# Mutating a nanobody against a DUF4189 domain-containing protein

This site asks one binder to satisfy two different kinds of chemistry. A helix presents the acidic side chains D53, E56, D57 and E64, while the neighboring strands combine tryptophans (W77, W92, W96) with the basic R73 and R79. The target is a DUF4189 domain-containing protein from Notoacmeibacter sp., and the sequence shown may be a single domain of it. All structures and outcomes here are computed, not measured, with each effect inferred by comparing predicted interfaces.

Target sequence: MKTGLLKSAFVCCMLATGLAGITPAFAQDYYGAIAYSPERGAWGWAKDYQSQDEAEDRAMEECEQRSDGTECRVATWFRNGCGSLASGPNGWGADWGNSDWEAATKAMERCSEHSKDCKVKEKICVQQ

Starting nanobody (VHH): QVQLQESGGGLVQAGGSLRLSCTTSGLTNGRYTISWFRQAPGEEREFVGAIRSRRGKTDYADSVKGRFTISRDNAKNTFYLQMNSLKTEDTAVYYCAAWVTGSQGRGVPTDYWGQGTQVTVSS

Structure prediction before any mutation:
Amino acid sequence: MKTGLLKSAFVCCMLATGLAGITPAFAQDYYGAIAYSPERGAWGWAKDYQSQDEAEDRAMEECEQRSDGTECRVATWFRNGCGSLASGPNGWGADWGNSDWEAATKAMERCSEHSKDCKVKEKICVQQ
Amino acid sequence: QVQLQESGGGLVQAGGSLRLSCTTSGLTNGRYTISWFRQAPGEEREFVGAIRSRRGKTDYADSVKGRFTISRDNAKNTFYLQMNSLKTEDTAVYYCAAWVTGSQGRGVPTDYWGQGTQVTVSS
């Protein structure tokens, strides 16, 4: 009968994980959101939350305080990126992108579908 | 394919109560807000209150706080506006509307609206 070779498999695995200070570099998701009240023209934002719900809730709370009870809605949310809000006299738009420039350009495009004289109102990026 | 229909409007005396319904179809298990608005003749449309689909958080205009309550019945796909202590100033066409947040974070200004229901409060 052949004897097992048990010793070599266990020692090699331990040495490979001996760097206790090095964790796998999993990207932690960071969420942001922008909320907007078209009726009041007020907005709020949040960034660097670990969940979409928390980011949206915070953005909504900020918008509701600034709108004095006038309707707010989540205009955009974003994960590991940027969001932007644009508005004009007759409409608004919001979008997200991998950079503040991309988000703002897309928000302006959305706004321009509904209004002339759109302007960027906000650009927000999450950390990392 | 989102559709909204209001019902339950009518004539009521001041101090009375009325419950409006907003029956919905085509809403997903996504994130949306159902809002009530009203418009009196010759006036701009006014926000009344809203309920978020997630966690059911409500918000109200100051003019109706403590008198109006929004609720929902998920089994019937219906949202309610309970109006108590009605005043003649509450006379208006009442609308429900839906905002749906896009699946990839894009907010759109396209809203879904019902046709409205008349509420008349007599003195």
């Amino acid at each position: 009968m052949k004897t097992g070779l048990l010793k070599s498999a266990f020692v090699c695995c331990m040495l490979a994980t001996g760097l206790a200070g090095i964790t796998p570099a999993f990207a932690q998701d960071y969420y942001g959101a922008i909320a907007y009240s078209p009726e009041r023209g007020a907005w709020g934002w949040a960034k660097d939350y670990q969940s979409q719900d928390e980011a949206e809730d915070r953005a909504m709370e900020e918008c509701e305080q600034r709108s004095d009870g006038t309707e707010c809605r989540v205009a955009t949310w974003f994960r590991n990126g940027c969001g932007s809000l644009a508005s004009g006299p007759n409409g608004w738009g919001a979008d997200w992108g991998n950079s503040d420039w991309e988000a703002a350009t897309k928000a302006m495009e959305r706004c321009s579908e509904h209004s002339k004289d759109c302007k960027v109102k906000e650009k927000i990026c999450v950390q990392q | 394919q989102v559709q909204l229909q209001e019902s339950g409007g009518g004539l009521v005396q001041a101090g009375g109560s009325l419950r409006l319904s907003c029956t919905t179809s085509g809403l997903t298990n996504g994130r949306y807000t159902i809002s009530w608005f009203r418009q009196a003749p010759g006036e701009e449309r006014e926000f009344v209150g809203a309920i978020r689909s997630r966690r059911g958080k409500t918000d109200y205009a100051d003019s109706v706080k403590g008198r109006f309550t929004i609720s929902r019945d998920n089994a019937k796909n219906t949202f309610y506006l309970q109006m108590n202590s009605l005043k003649t100033e509450d006379t208006a066409v009442y609308y429900c509307a839906a905002w749906v947040t896009g699946s990839q974070g894009r907010g759109v200004p396209t809203d879904y609206w019902g046709q409205g229901t008349q509420v008349t409060v007599s003195s």

Numbering runs sequentially along each chain and follows no antibody scheme. In the starting model, the binder's R31 (CDR1) and R52, R54 and R55 (CDR2) form salt bridges with the acidic helix. CDR3 meets the strands, and framework residues F37 and F47 rest against target E71. Each variant is made from, and compared with, the baseline, meaning the best design up to that point.

## 1. R106G

R106G, in CDR3, outperforms the starting design in silico. The arginine only grazes target A75, A94, D95 and R110, and the glycine's contacts are similarly faint. Elsewhere, the backbone of binder G102 gains a hydrogen bond to target W77, while binder R52 loses its salt bridge to target E56. Removing a bulky positive side chain near target R110 may let the loop settle more comfortably. This variant becomes the baseline.

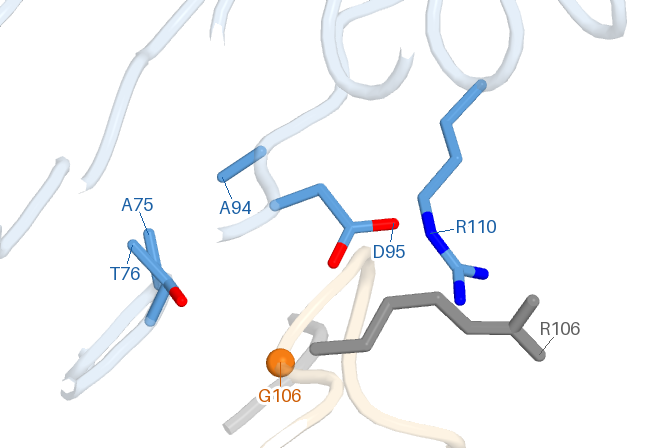
R106G beside target A75, T76, A94, D95 and R110, with the old side chain gray, the new one orange and target residues blue. In every panel, a dashed line is a polar contact in that particular model; the text counts only contacts that most of the models share.

## 2. R31Y

The CDR1 mutation R31Y is predicted to bind more weakly than the baseline. Binder R31 packs against and hydrogen-bonds to target Q52, and it forms salt bridges with D53 and E56. The variant has no reliable pose, so its contacts cannot be read, but a neutral tyrosine cannot supply that charge pairing. R31 stays.

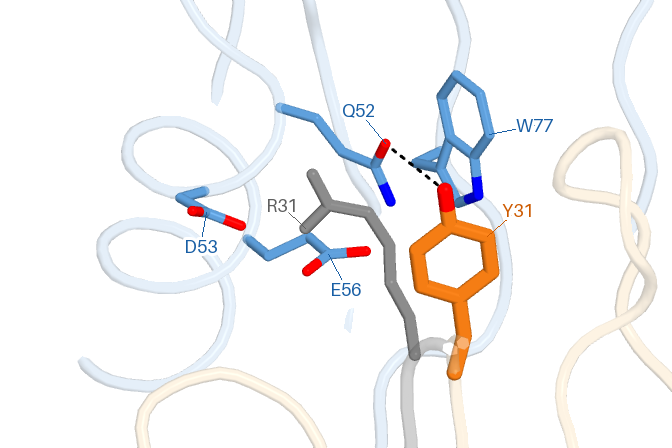
R31Y with target Q52, D53, E56 and W77.

## 3. R52K

R52K, in CDR2, underperforms in silico. The arginine forms a salt bridge with target D57 and lies against M60, whereas the lysine variant cannot be placed with confidence. Since the charge is conserved, arginine's longer reach or its flat, hydrogen-bonding guanidinium group may matter here. The baseline is unchanged.

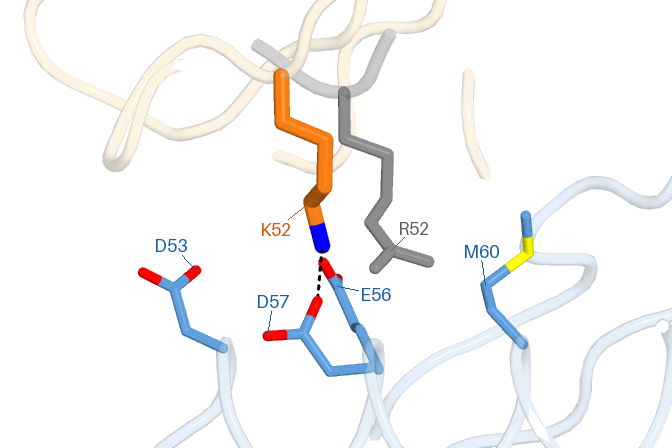
R52K with target D53, E56, D57 and M60.

## 4. G30E + W99F

Together, G30E and W99F are predicted to bind more tightly. Binder position 30, in CDR1, makes no persistent target contact as either residue. In CDR3, F99 packs against target R73 as the tryptophan does, keeping an aromatic ring beside the arginine. New packing appears between binder R55 and target D57, and between binder P109 and target A75. The smaller ring may allow a closer fit, but neither mutation is tested alone. Both are carried forward.

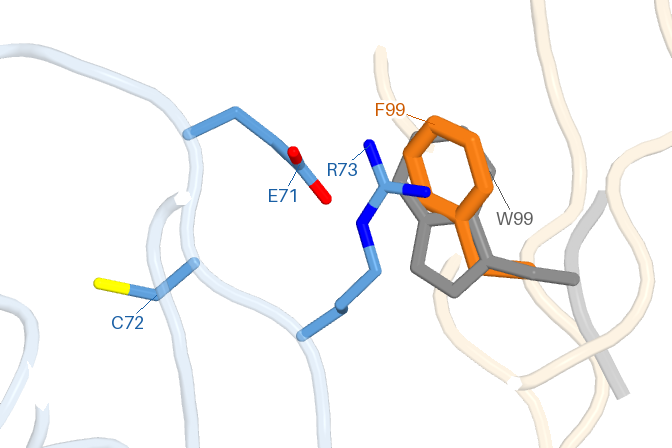
W99F with target E71, C72 and R73.

## 5. R31Y + G102P + G106L

Combining R31Y with the CDR3 mutations G102P and G106L underperforms by a wide margin in silico. The pose shifts, and binder R54 gains a hydrogen bond to target Q52. Y31 keeps the hydrogen bond to Q52 and packs against both Q52 and W77 of the target, but the salt bridges to D53 and E56 are gone. P102, like the glycine, only brushes target W77, and L106 finds no lasting contact. Replacing the glycines may also restrict the loop, though their share of the loss cannot be separated. None of the mutations is kept.

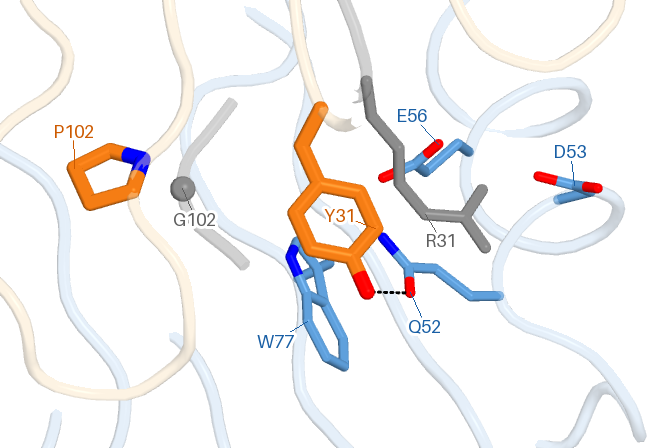
R31Y and G102P with target Q52, D53, E56 and W77.

## 6. R52I

With R52I, the design is predicted to bind far more weakly. In the current baseline, binder R52 forms salt bridges with target D57 and E64 and packs against M60. Isoleucine retains only the M60 contact. Hydrogen bonds appear from binder T101 and G105 to target V74 and T76, respectively, while binder P109 leaves target A75. Taken with R52K, this suggests that neither hydrophobic packing nor positive charge alone replaces the arginine, which is retained.

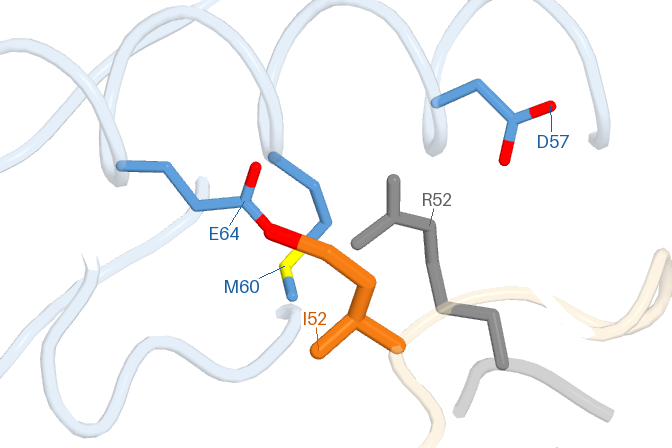
R52I with target D57, M60 and E64.

## 7. R31L

R31L underperforms the baseline in silico. Leucine gives up the arginine's contacts with target Q52, D53 and E56 and instead lies against W77 in a shifted pose. CDR2 rearranges its contacts: binder R55 and K57 form new salt bridges with target D53 and D57, respectively, but packing from binder R52, R55 and P109 is lost. The new charge pairs apparently do not make up for the original anchor, and the mutation is dropped.

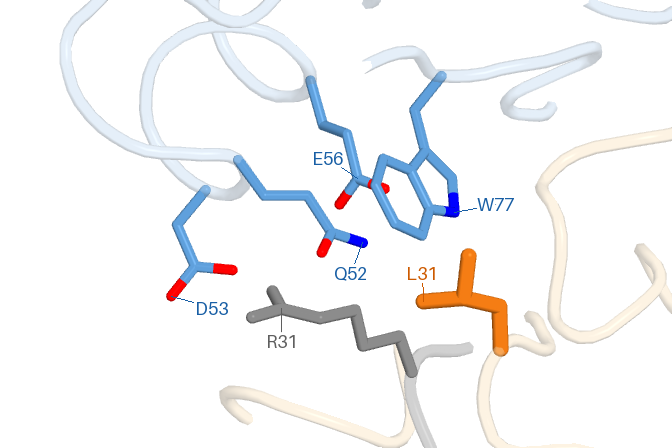
R31L with target Q52, D53, E56 and W77.

## 8. R31V

Weaker binding is predicted for R31V. The short, neutral valine holds no stable contact where arginine engages target Q52, D53 and E56. Binder Q104 gains packing against target W77 and W96 and a hydrogen bond to the R79 backbone, while binder R55 and P109 lose packing. The lost link to the acidic helix is again the likely cost, so the baseline stands.

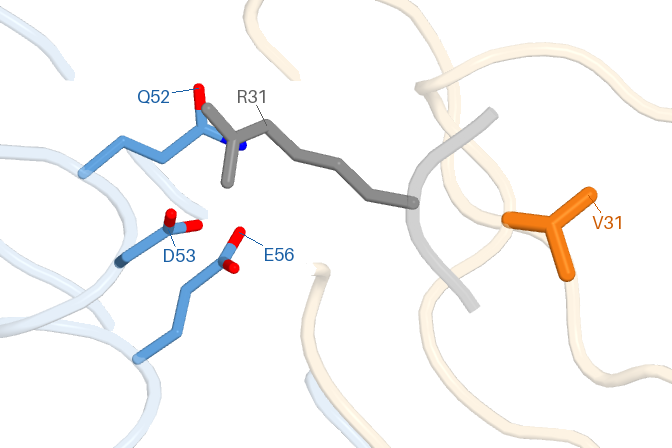
R31V with target Q52, D53 and E56.

## 9. G105N

G105N, in CDR3, is predicted to bind more weakly. The glycine sits at the fringe of target W77 and W96, and the asparagine only skims W96. Its amide finds no hydrogen-bonding partner on the target, and such small contact changes do not explain the loss. The mutation is not adopted.

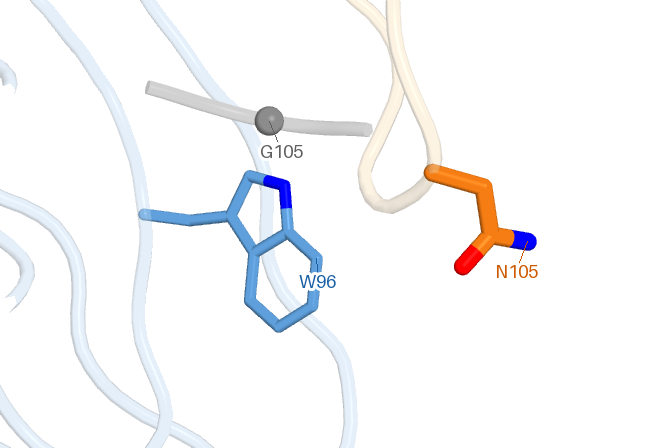
G105N near target W96, with the old binder superimposed on the new pose.

## 10. R31P

R31P strongly underperforms in silico. Proline packs against target W77 in a displaced pose, the contacts with Q52, D53 and E56 disappear, and binder R55 no longer packs against target D57. Beyond removing the charge, proline constrains the backbone, which may explain a larger penalty than with leucine or valine. R31 remains.

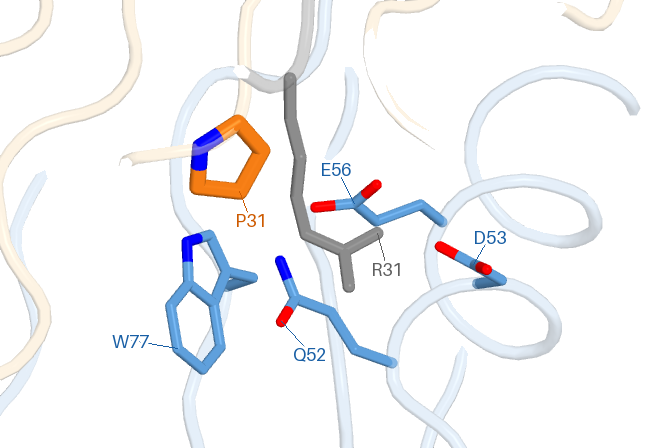
R31P with target Q52, D53, E56 and W77.

## 11. T33R + G102I + G105N

Much weaker binding is predicted for T33R + G102I + G105N. In the baseline, binder T33 (CDR1) has no consistent target contact, G102 grazes target W77, and G105 grazes W77 and W96. No trustworthy pose emerges for the variant. G105N is unfavorable on its own, and the other larger side chains may add crowding, but their individual effects are unknown. The set is discarded.

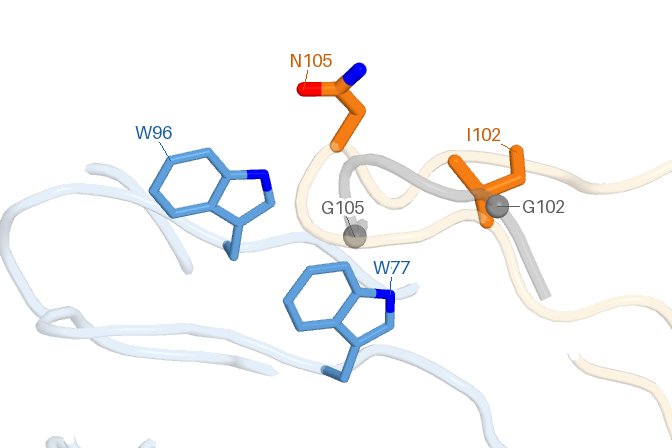
G105N and G102I near target W77 and W96, with the variant superimposed on the earlier design's pose.

## 12. D111E

The CDR3 mutation D111E outperforms the baseline in silico. Both aspartate and glutamate form a salt bridge with target R73, so the contacts alone do not account for the gain. The extra methylene may let the carboxylate reach the arginine with better geometry. E111 joins the baseline.

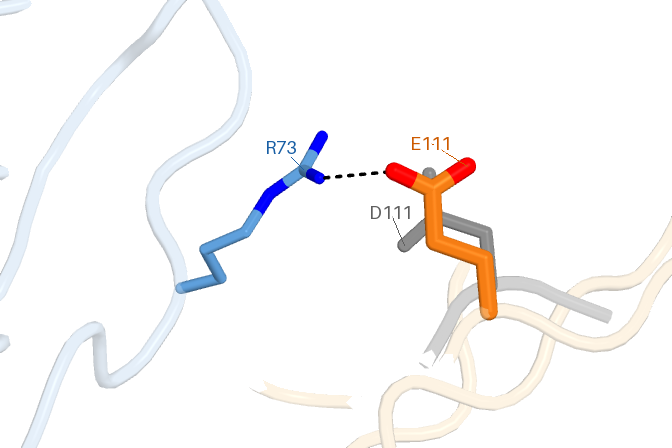
D111E with target R73.

## 13. P109L

Tighter binding is predicted for P109L, also in CDR3. Proline rests against target V74 and A75, whereas leucine packs against R73, A75 and W92 and makes a backbone-to-backbone hydrogen bond with A75. Further main-chain pairing appears between binder G107 and target W77, and between binder G105 and target R79. The G107 backbone also bonds to target T76. Some packing is lost from binder F47, D59 and V108.

Unlike proline, leucine has a backbone NH and is not locked in a ring, which plausibly lets CDR3 align along the target strand. The mutation is carried forward.

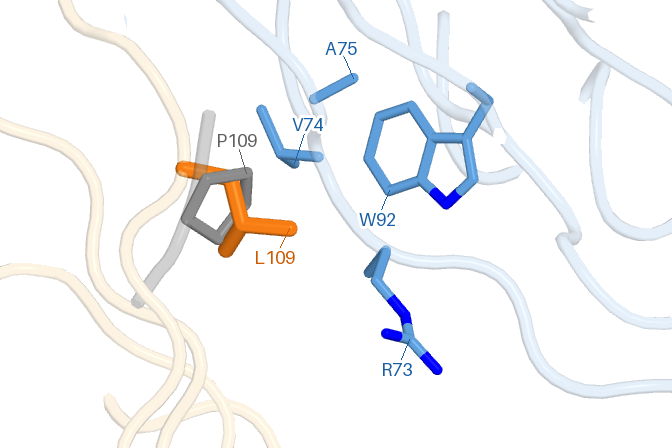
P109L with target R73, V74, A75 and W92.

## 14. R55S + G105Y + V108T

R55S + G105Y + V108T underperforms in silico. In CDR2, serine loses the arginine's salt bridge to target D57. In CDR3, Y105 keeps the backbone bond to target R79 and adds packing against R79 and W96. T108 trades valine's packing against target D95 for a hydrogen bond, while staying against R110. With gains and losses mixed, no single mutation can be blamed, and the baseline is retained.

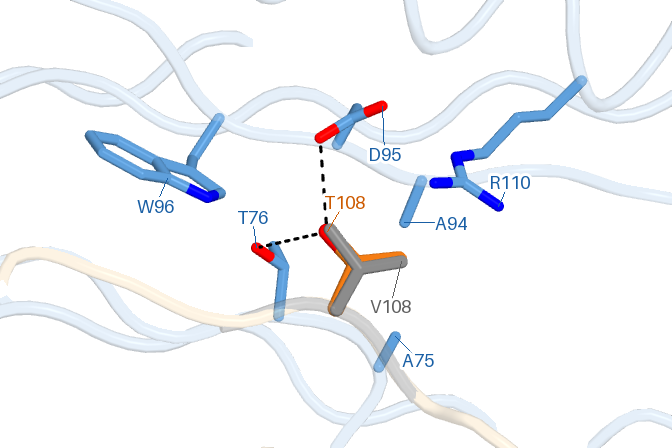
V108T with target A75, T76, A94, D95, W96 and R110.

## 15. R55D + Q104D + G105E

R55D + Q104D + G105E is predicted to bind more tightly. Binder E105 preserves the backbone bond to target R79, adds a salt bridge with its side chain and packs against W96. D104 lies only loosely near target W77 and R79, much as the glutamine does near W77. D55 loses the salt bridge to target D57, but binder R54 forms one there, and binder R52 no longer packs against target M60.

Charge pairing with target R79 is a plausible source of the gain, although no variant isolates it. The result also shows that R55 is dispensable in this combination. All three mutations enter the baseline.

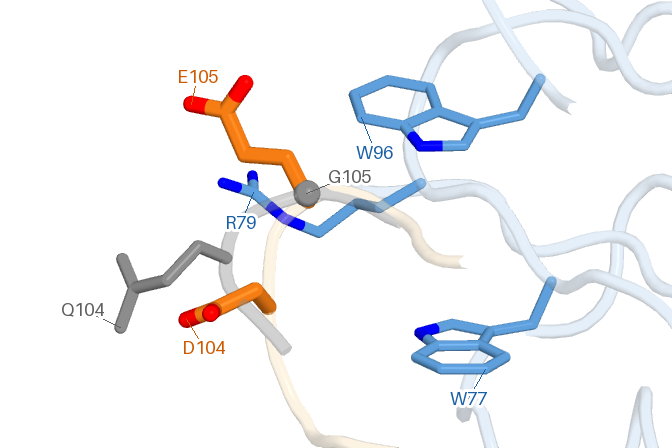
G105E and Q104D with target W77, R79 and W96.

## 16. F99I + D104L + E111D

The CDR3 combination F99I + D104L + E111D greatly underperforms in silico. In the baseline, binder F99 packs against target R73, E111 forms a salt bridge with it, and D104 is at the edge of target W77 and R79. The variant yields no dependable pose. Removing the aromatic ring and reversing the favorable D111E mutation may together loosen the hold on R73, but a contribution from D104L cannot be excluded. The mutations are not kept.

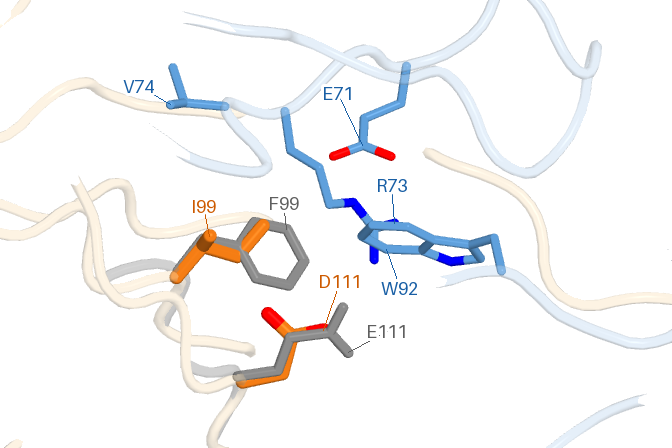
F99I and E111D with target E71, R73, V74 and W92, with the variant superimposed on the earlier design's pose.

## The resulting design

Variant 15 is the best overall, carrying G30E + R55D + W99F + Q104D + G105E + R106G + P109L + D111E. It is predicted to bind far more tightly than the starting design, and its interface is modelled with confidence.

Final sequence: QVQLQESGGGLVQAGGSLRLSCTTSGLTNERYTISWFRQAPGEEREFVGAIRSRDGKTDYADSVKGRFTISRDNAKNTFYLQMNSLKTEDTAVYYCAAFVTGSDEGGVLTEYWGQGTQVTVSS

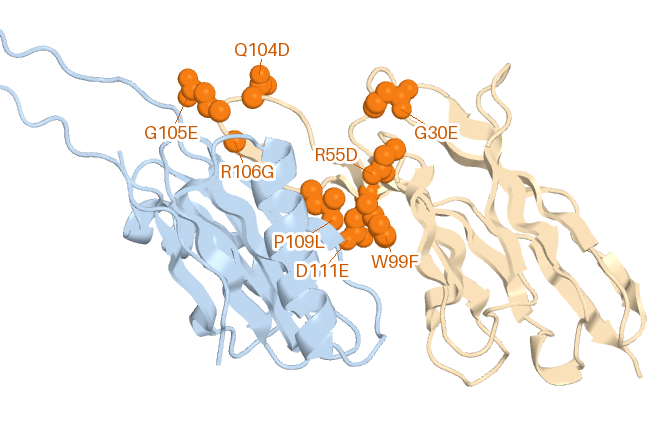
The whole final complex, with the target pale blue, the binder pale orange and the side chains that differ from the start shown as orange spheres.

## What this target wants from a binder

On the acidic helix, the predictions favor arginines. In the final model, binder R31 pairs with target D53 and packs against Q52, binder R52 pairs with target D57, and binder R54, which is never mutated, reaches both aspartates. Every replacement tried at 31 or 52 underperforms in silico, including lysine at 52.

On the strands, the predictions favor a CDR3 that pairs through its backbone at positions 105, 107 and 109. Leucine is preferred to proline at binder 109, and glycine to arginine at 106. Target R73 is best served by glutamate at binder 111, with phenylalanine at 99 alongside. Glutamate at binder 105 complements target R79, although the support for both F99 and E105 comes from combined mutations. Binder V108 against target D95 and R110, and binder F37 and F47 against target E71, supply further packing.

The predictions argue against trading the salt bridges at binder 31 and 52 for hydrophobic contacts, and against asparagine at 105. They also suggest caution in replacing G102, which is changed only in poorly performing combinations and whose backbone hydrogen-bonds to target Q52 in the final model.